Antibody substitutions against a PepSY domain-containing protein

The target is a PepSY domain-containing protein from Hyphomicrobiales: MCSPAGVIAQSPLHTQPNQKEKQKLAEQIAAEGLNCPRVGVVDDAGKDDRGTMIRIHCRSLNGSASWDVRGIAAKGTDGLRFEAW

The starting antibody Fv, numbered sequentially along its heavy (H:) and light (L:) chains, with target residues left unprefixed, is: VH: QVQLVQSGAEVKKPGASVKVSCKASGYTFTDYDMHWVRQAPGQGLEWMGTISPKYDILNYAQKFQGRVSMTRDTSTSTVYMELSSLRYEDTAVYYCARANGPADTPLSILFDQALDYWGQGTLVTVSS VL: QSVLTQPASVSGSPGQSITISCTGTSSDVGGSNYVSWYQQHPGKAPKLMIYEDNKRPSGVSSRFSGSKSGNTASLTISGLQAEDEADYYCFSAGSGNKSVFGGGTKLTVL

The two are predicted to dock like this:
């Protein structure tokens, strides 16, 4: 079933990171000075003039808090950039 | 059948640059990341970096940061590796190698990938 | 840039089994990273033999098996044959998500 045209709501990515990949992603986010100790679902967050974006769902270690981090894949750059959602 | 065909051998002087091409066929070019690996004569394999053709995003080995540039042309299904400021120790066979499994997210470049198909190699000789 | 530690050479007779080790650290082999193994005959490009620590690609003989324990991955070749004589490399993600090969092992079949 195709999504209706013009809907902004994002779908989960076709392939979700496994547990090893989630740990690596958390380490990369921390290396940029952001907090995402537990990585959950990752969503396609569309494109704009900065590049392709993903939405990374984060939780505290004890699970009591949640927030998002934005990953940005800018063309021609080394690695991904991260920022607070 | 997956095939990676590289450009021919090169002879360069110290201080020059070299640009090696790798043309892919037999699969959807933009769905798989591409790695570059080199091997100096009588030596082991050395990973140089990865490019995601779909997203044009990179992951370079620290040793080559500042001297290597990986690019792609999706219209010709070709990746390129350019190494500048060549030294004698850059004499090596340079391989392109495809990541196993589709890259359906920009995150693929951060994750473990095995190299399931390899080009034939390109000898680059740096000599006076 | 680091190199995973492999023995420089190993040897065995036809029909025997041999094991090649690949030792790294908790940041690469011992971490949340998969190990893959490559066979290289002289003058040829490497060929993928094992991925994800212990999986075989289609067309690779079941004589080849992989395992991992702690910071050490192992490639075991059973029923050695003359054509197994080659160089073997392990490969893993390293520190900072920068991948790394082992130093390579020359297998001689006597």
């Amino acid at each position: 079933m195709c999504s209706p045209a013009g809907v902004i709501a994002q779908s989960p990515l076709h392939t979700q990171p496994n547990q090893k990949e989630k740990q690596k992603l958390a380490e990369q986010i921390a290396a940029e000075g952001l907090n995402c100790p537990r990585v959950g679902v990752v969503d396609d967050a569309g494109k704009d003039d900065r590049g392709t974006m993903i939405r990374i769902h984060c939780r505290s270690l004890n699970g009591s808090a949640s927030w998002d981090v934005r990953g940005i894949a800018a063309k021609g750059t080394d690695g991904l950039r991260f920022e607070a959602w | 059948q997956v095939q990676l065909v590289q450009s021919g051998a090169e002879v360069k002087k110290p201080g020059a640059s070299v640009k090696v091409s790798c043309k892919a066929s037999g699969y959807t070019f933009t769905d798989y990341d591409m790695h570059w690996v080199r091997q100096a004569p009588g030596q082991g394999l050395e990973w140089m970096g990865t490019i995601s053709p779909k997203y044009d995003i990179l992951n370079y080995a620290q040793k080559f940061q500042g001297r290597v540039s990986m690019t792609r042309d999706t219209s010709t299904s070709t990746v390129y590796m350019e190494l500048s400021s060549l030294r004698y120790e850059d004499t090596a066979v340079y391989y392109c190698a495809r990541a196993n499994g589709p890259a359906d997210t920009p995150l693929s470049i951060l994750f473990d990938q095995a190299l399931d198909y390899w080009g034939q190699g390109t000898l680059v000789t740096v000599s006076s | 840039q680091s190199v995973l530690t492999q023995p420089a050479s190993v040897s065995g007779s036809p029909g025997q089994s041999i094991t090649i080790s690949c030792t790294g650290t908790s940041s690469d082999v011992g971490g949340s990273n998969y190990v893959s193994w490559y066979q290289q005959h002289p003058g040829k490009a490497p060929k993928l033999m094992i991925y994800e620590d212990n999986k075989r690609p289609s067309g690779v003989s079941s004589r080849f098996s992989g395992s991992k324990s702690g910071n050490t991955a192992s490639l075991t070749i059973s029923g050695l044959q003359a054509e197994d004589e080659a160089d073997y490399y392990c490969f893993s993600a390293g520190s900072g998500n920068k991948s790394v090969f082992g130093g390579g092992t020359k297998l001689t079949v006597l």

All structures and changes in binding here are computed predictions, not laboratory measurements.

Trial 1. Q: Would L:G96Y tighten or loosen the predicted grip on the target? A: Neither, likely. In CDR-L3, glycine only grazes the target's helical Q28, whereas the tyrosine variant makes a backbone hydrogen bond to it. The pose shifts, however, and H:L58 and H:Y60 lose their backbone hydrogen bonds to the T77–G79 loop. Gains and losses may cancel, and the starting design remains the template.

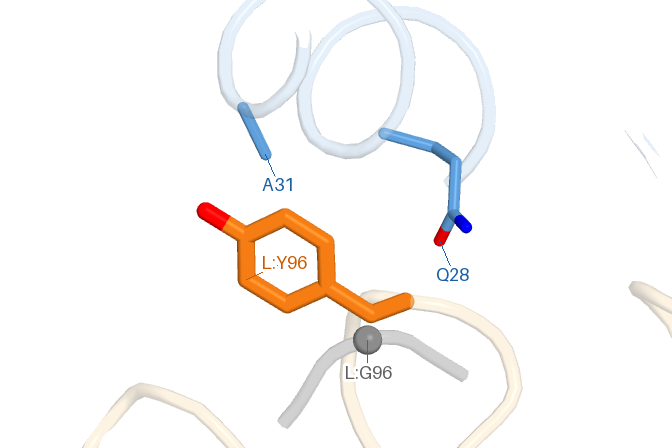
L:G96Y near Q28 and A31, with the old binder overlaid on the new pose; in close-ups the old side chain is gray, the new one orange and the target blue. Only one of the repeated predictions is pictured each time, with dashes for its possible hydrogen bonds; only those that persist from model to model count as bonds in the text.

Trial 2. Q: Would the H:P106Q variant be predicted to bind more weakly than the template, or more strongly? A: More weakly, most likely. This CDR-H3 proline rests against the strand residues T52, I54 and A73. Glutamine keeps T52 and I54 but leaves A73, the pose moves, and CDR-H2 loses backbone bonds to G76 and T77. A flexible, polar side chain probably suits this largely nonpolar patch less than a compact ring does. Proline stays.

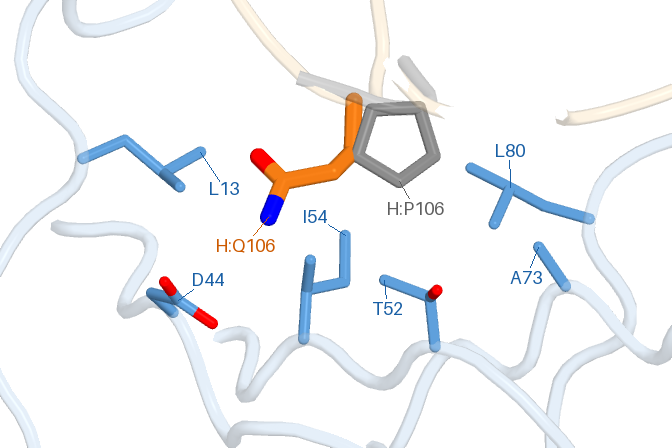
H:P106Q with the surrounding target residues, including T52, I54 and A73.

Trial 3. Q: How does H:D104T affect the computed favourability of binding? A: It is essentially unaffected. The CDR-H3 aspartate hydrogen-bonds to T15 and its backbone. Threonine makes no lasting contact, although neighbouring H:T105 now meets L13. The bonds to this target loop seem dispensable, or else compensated. The template is unchanged.

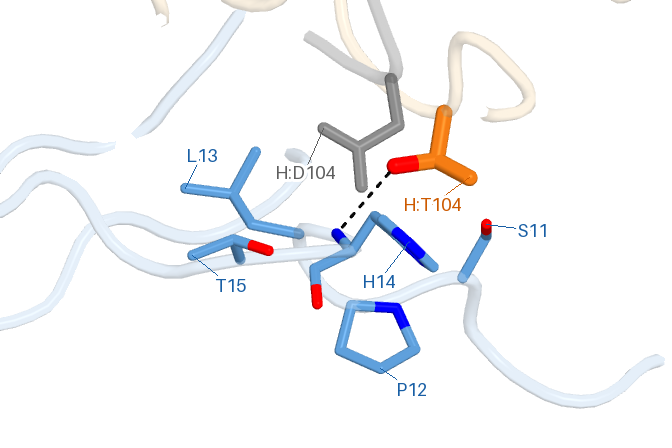
H:D104T beside the target stretch from S11 to T15.

Trial 4. Q: Does H:Y55F loosen or tighten the modelled hold? A: It tightens it. Both aromatic rings lie against T52 from CDR-H2, so the contacts do not explain the gain. Phenylalanine lacks only the hydroxyl, which may have been costly to shield from water without a bonding partner on the target. H:Y55F enters the template.

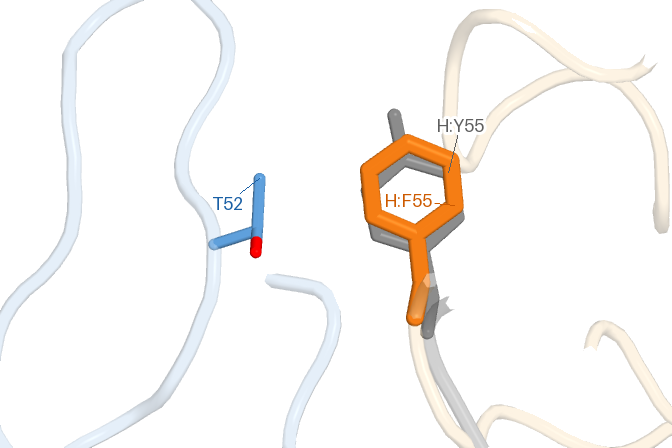
H:Y55F next to the target's T52.

Trial 5. Q: Is a variant with H:N59R, H:P106F and L:N33H expected to bind more strongly or more weakly? A: Far more weakly. H:N59 skims D78, while arginine skims G79. Histidine preserves the hydrogen bond from L:N33 to K24. Phenylalanine adds M53 and L80 to proline's contacts, but CDR-H2 loses its hold on T52 and hydrogen bonds to G76 and T77. The larger ring may push that loop away, though this trial cannot apportion blame. None is kept.

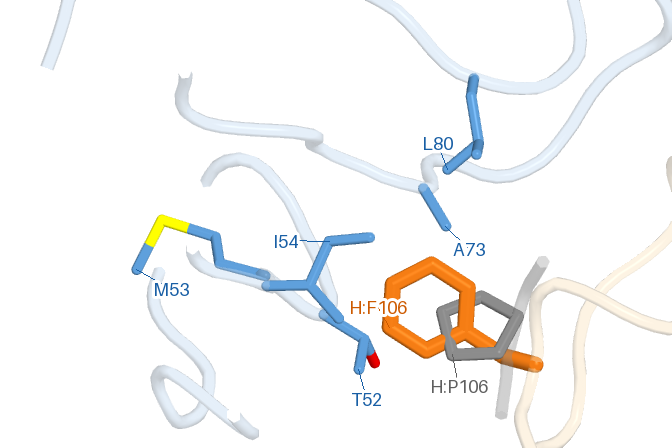
H:P106F among T52, M53, I54, A73 and L80.

Trial 6. Q: What does H:N59R alone do to the predicted favourability of binding? A: It goes down. Arginine might seem a natural partner for D78, but it finds no stable contact, and H:Q65 loses its hydrogen bond to that aspartate. The H:F55 contact with T52 and an H:D56 bond to G76 also disappear, so those losses in trial 5 need not come from phenylalanine. The long side chain may unsettle CDR-H2. Asparagine remains.

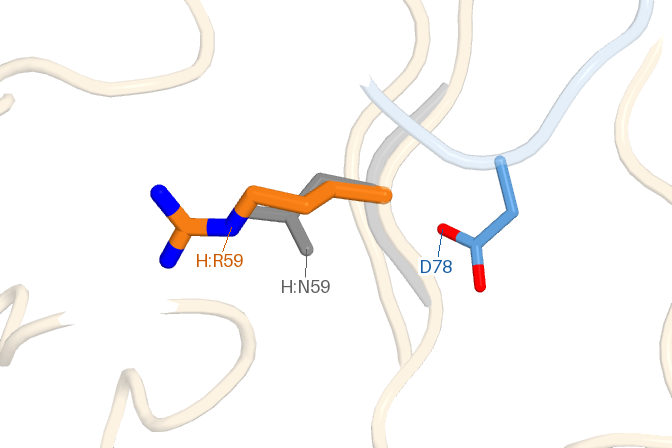
H:N59R near D78, with the old binder overlaid on the new pose.

Trial 7. Q: Would H:I57G, H:L58Y and L:Y34F together tighten or loosen the predicted grip? A: Loosen it greatly. In the template, H:I57 touches A73, G79 and L80, H:L58 lies along G76 and T77 while pairing its backbone with T77 and G79, and L:Y34 leans on K20. The variant cannot be placed reliably, so its contacts are unknown. Glycine removes a hydrophobic side chain and frees the backbone, a plausible but unisolated cause. The template stands.

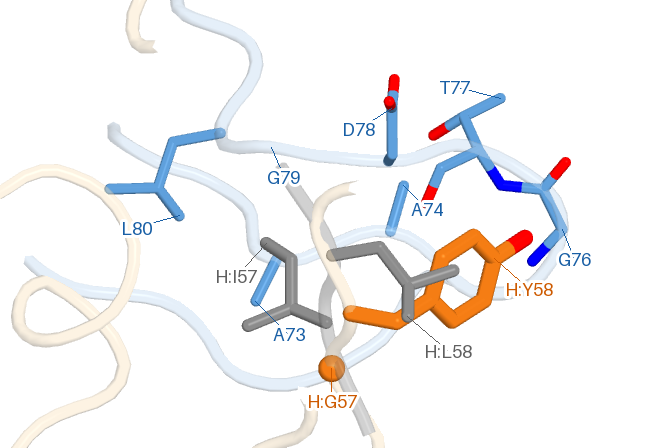
H:L58Y and H:I57G beside A73, A74 and the G76–L80 stretch.

Trial 8. Q: Should a variant with H:P102E, H:T105S and L:A93D bind more weakly or more strongly in the prediction? A: More strongly, most likely. H:102 has no persistent target contact as proline or glutamate, and serine at H:105 touches L13 as threonine does. In CDR-L3, alanine hardly reaches K24, whereas aspartate forms a salt bridge with it. That charge pairing is the most visible explanation, but it is not tested alone. All three join the template.

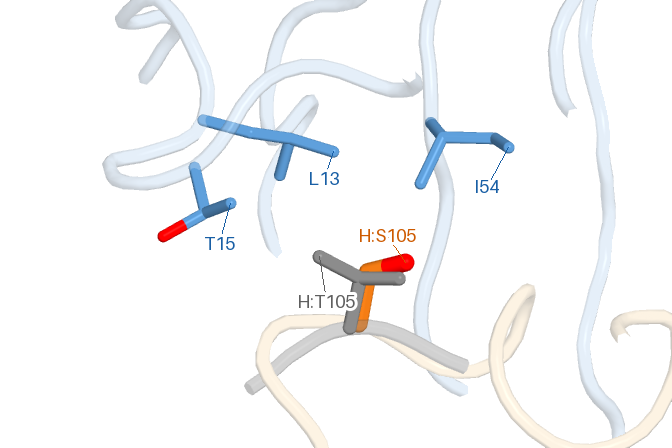
H:T105S with L13, T15 and I54.

Trial 9. Q: How does the computed favourability of binding respond to H:P106L? A: It falls sharply. Leucine retains T52, I54 and A73 and adds L80, yet CDR-H2 loses contacts with T52, G76 and G79. Glutamine, phenylalanine in combination, and now leucine all accompany a disturbed CDR-H2. Hydrophobicity alone therefore seems insufficient; proline's small size and restrained backbone probably let both loops fit together. Proline is retained.

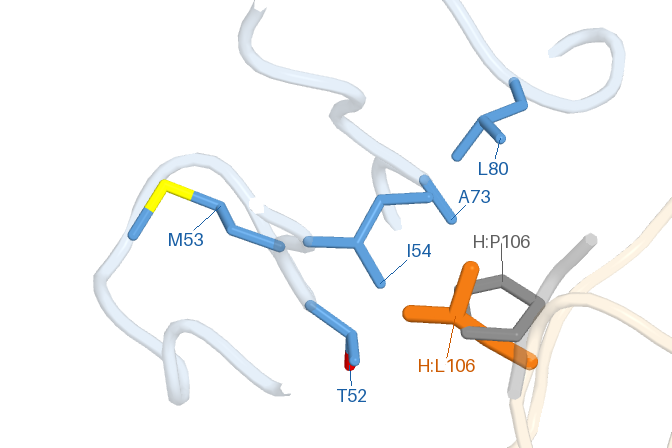
H:P106L among T52, M53, I54, A73 and L80.

Trial 10. Q: Do H:F111N, L:S32H and L:N33Y tighten or loosen the modelled hold? A: They loosen it considerably. H:F111 covers P17, E21 and K24, while asparagine reaches only E21. In CDR-L1, histidine keeps serine's hydrogen bond to Q23 and adds contact with K20 and Q23. Tyrosine rests on K24 and hydrogen-bonds to E27, replacing the L:N33 bond to K24. Lost aromatic coverage may outweigh these additions, though any of the three could be responsible. All are dropped.

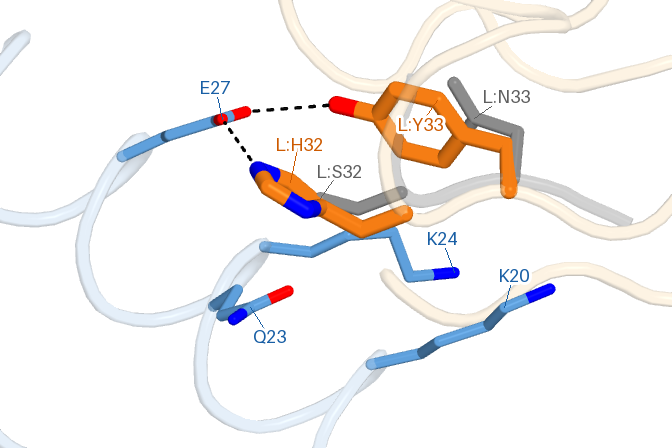
L:S32H and L:N33Y facing K20, Q23, K24 and E27.

Trial 11. Q: Is the variant with H:D104F, H:L107N and H:F111V predicted to bind more strongly or more weakly? A: Much more weakly, most likely. The template's aspartate bonds to T15, its leucine touches L25 and I54, and its phenylalanine spans P17, E21 and K24. No trustworthy pose emerges for the variant. Since trial 3 tolerates losing the T15 bonds, suspicion falls on the reduced hydrophobic surface at H:107 and H:111, although new bulk at H:104 could also matter. The template is unchanged.

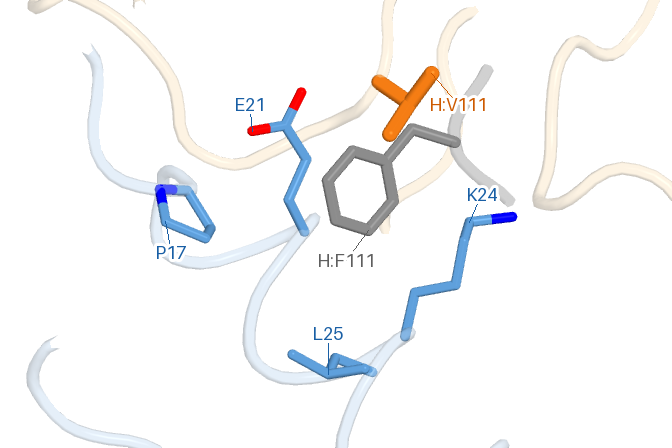
H:F111V near P17, E21, K24 and L25, with the variant overlaid on the earlier design's pose.

Trial 12. Q: How is the predicted favourability of binding affected by H:S52N? A: It goes up. Neither residue at this CDR-H2 position holds a contact with the target, and the variant even loses the H:L107 contact with I54 and the H:D112 salt bridge to K24. The contacts do not account for the improvement; asparagine might support the loop's shape from within. H:S52N is carried forward.

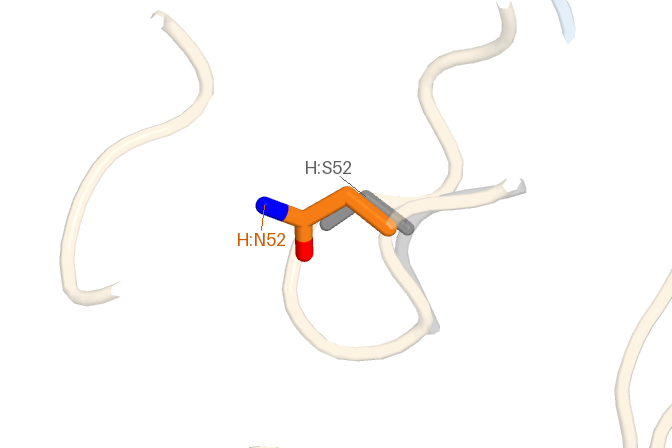
H:S52N, with no target residue near enough to be drawn.

Trial 13. Q: Would H:L58H, H:D104L and L:Y34T loosen or tighten the predicted grip? A: Loosen it. Histidine still lies against G76 and T77 and keeps the backbone bond to G79, but not the one to T77. Neighbouring residues lose contacts with G76, D78 and G79. Leucine at H:104 gives up the T15 bond, and threonine at L:34 still touches K20. A poorer fit along the target loop is a reasonable guess, but the effects are not separated. None is adopted.

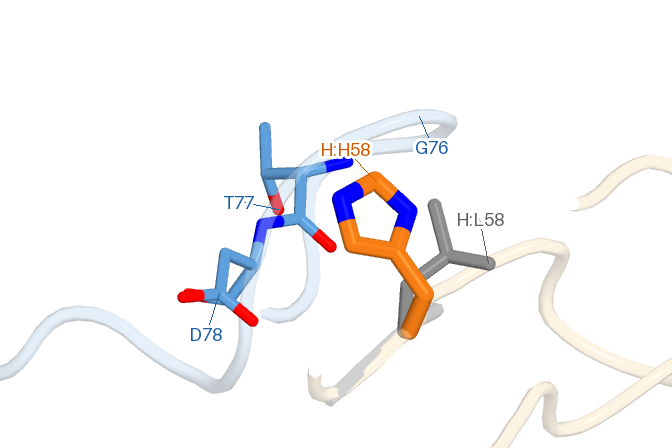
H:L58H alongside G76, T77 and D78.

Trial 14. Q: Is the H:L58N variant expected to bind more weakly than the template, or more strongly? A: More weakly, most likely. Asparagine preserves the backbone pairing with T77 and G79 but loses leucine's close fit against G76 and T77. Contacts gained elsewhere, with L80, I54 and K24, do not compensate. The nonpolar side chain apparently contributes something beyond the backbone bonds, and leucine stays.

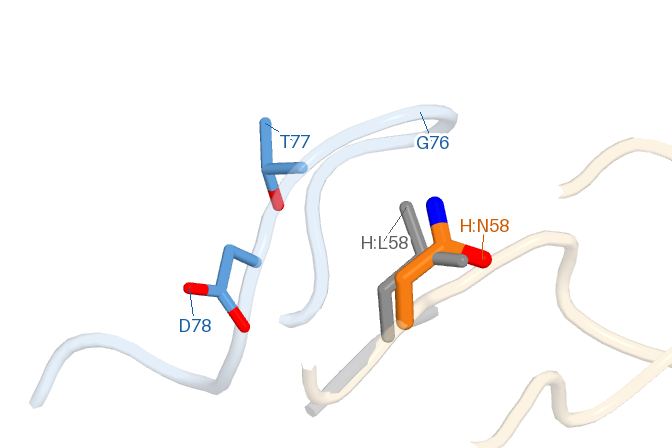
H:L58N alongside G76, T77 and D78.

Trial 15. Q: What happens to the computed favourability of binding with H:I57Y, H:D104N and L:D93Y? A: It drops steeply. In the template, H:I57 nestles against A73, T77 and G79, H:D104 bonds to the T15 backbone, and L:D93 pairs with K24. The variant's pose is too uncertain to read. Tyrosine could crowd the isoleucine's site, and the other tyrosine cannot form a salt bridge, but neither effect is isolated. The template is kept.

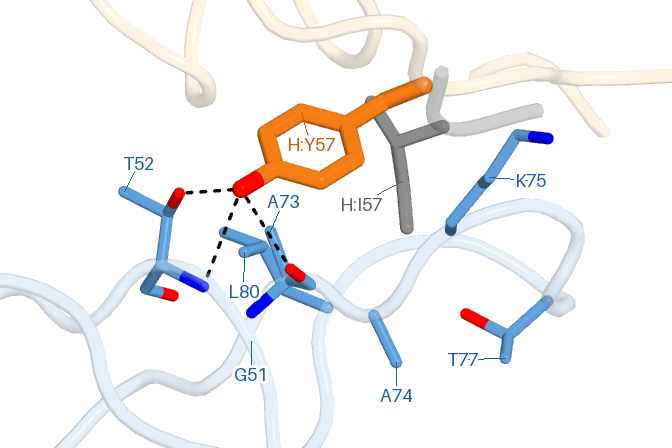
H:I57Y with nearby target residues, including A73, T77 and L80.

The best design overall comes from trial 12. It carries H:S52N, H:Y55F, H:P102E, H:T105S and L:A93D, has a confidently modelled interface, and is predicted to bind far better than the start.

Its sequence is: VH: QVQLVQSGAEVKKPGASVKVSCKASGYTFTDYDMHWVRQAPGQGLEWMGTINPKFDILNYAQKFQGRVSMTRDTSTSTVYMELSSLRYEDTAVYYCARANGEADSPLSILFDQALDYWGQGTLVTVSS VL: QSVLTQPASVSGSPGQSITISCTGTSSDVGGSNYVSWYQQHPGKAPKLMIYEDNKRPSGVSSRFSGSKSGNTASLTISGLQAEDEADYYCFSDGSGNKSVFGGGTKLTVL

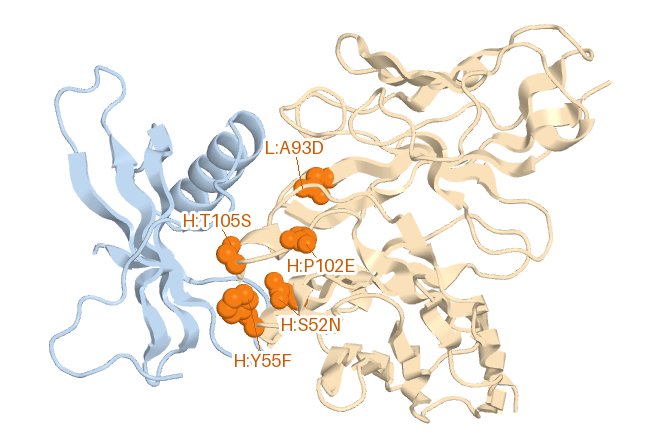
The whole final complex, with the target pale blue, the binder pale orange and the side chains that differ from the start as orange spheres.

Against this target, the predictions favour a CDR-H2 that pairs its backbone with the G76–G79 loop, with leucine at H:58 and, on less direct evidence, isoleucine at H:57. They prefer phenylalanine to tyrosine at H:55, beside T52, and asparagine to serine at H:52. On the T52, I54 and A73 patch, they favour compact, rigid proline at H:106.

The best models also place hydrophobic H:L107, H:L110 and H:F111 against L25, L80 and P17, and acidic L:D53 and L:D93 opposite K20 and K24. These roles rest on contacts or combined substitutions and are less certain. H:104 tolerates threonine and L:96 tyrosine, without predicted gain.

The predictions discourage arginine at H:59, asparagine at H:58 and every replacement tried for H:P106, especially where extra local contact comes with a weaker modelled hold on the G76–G79 loop.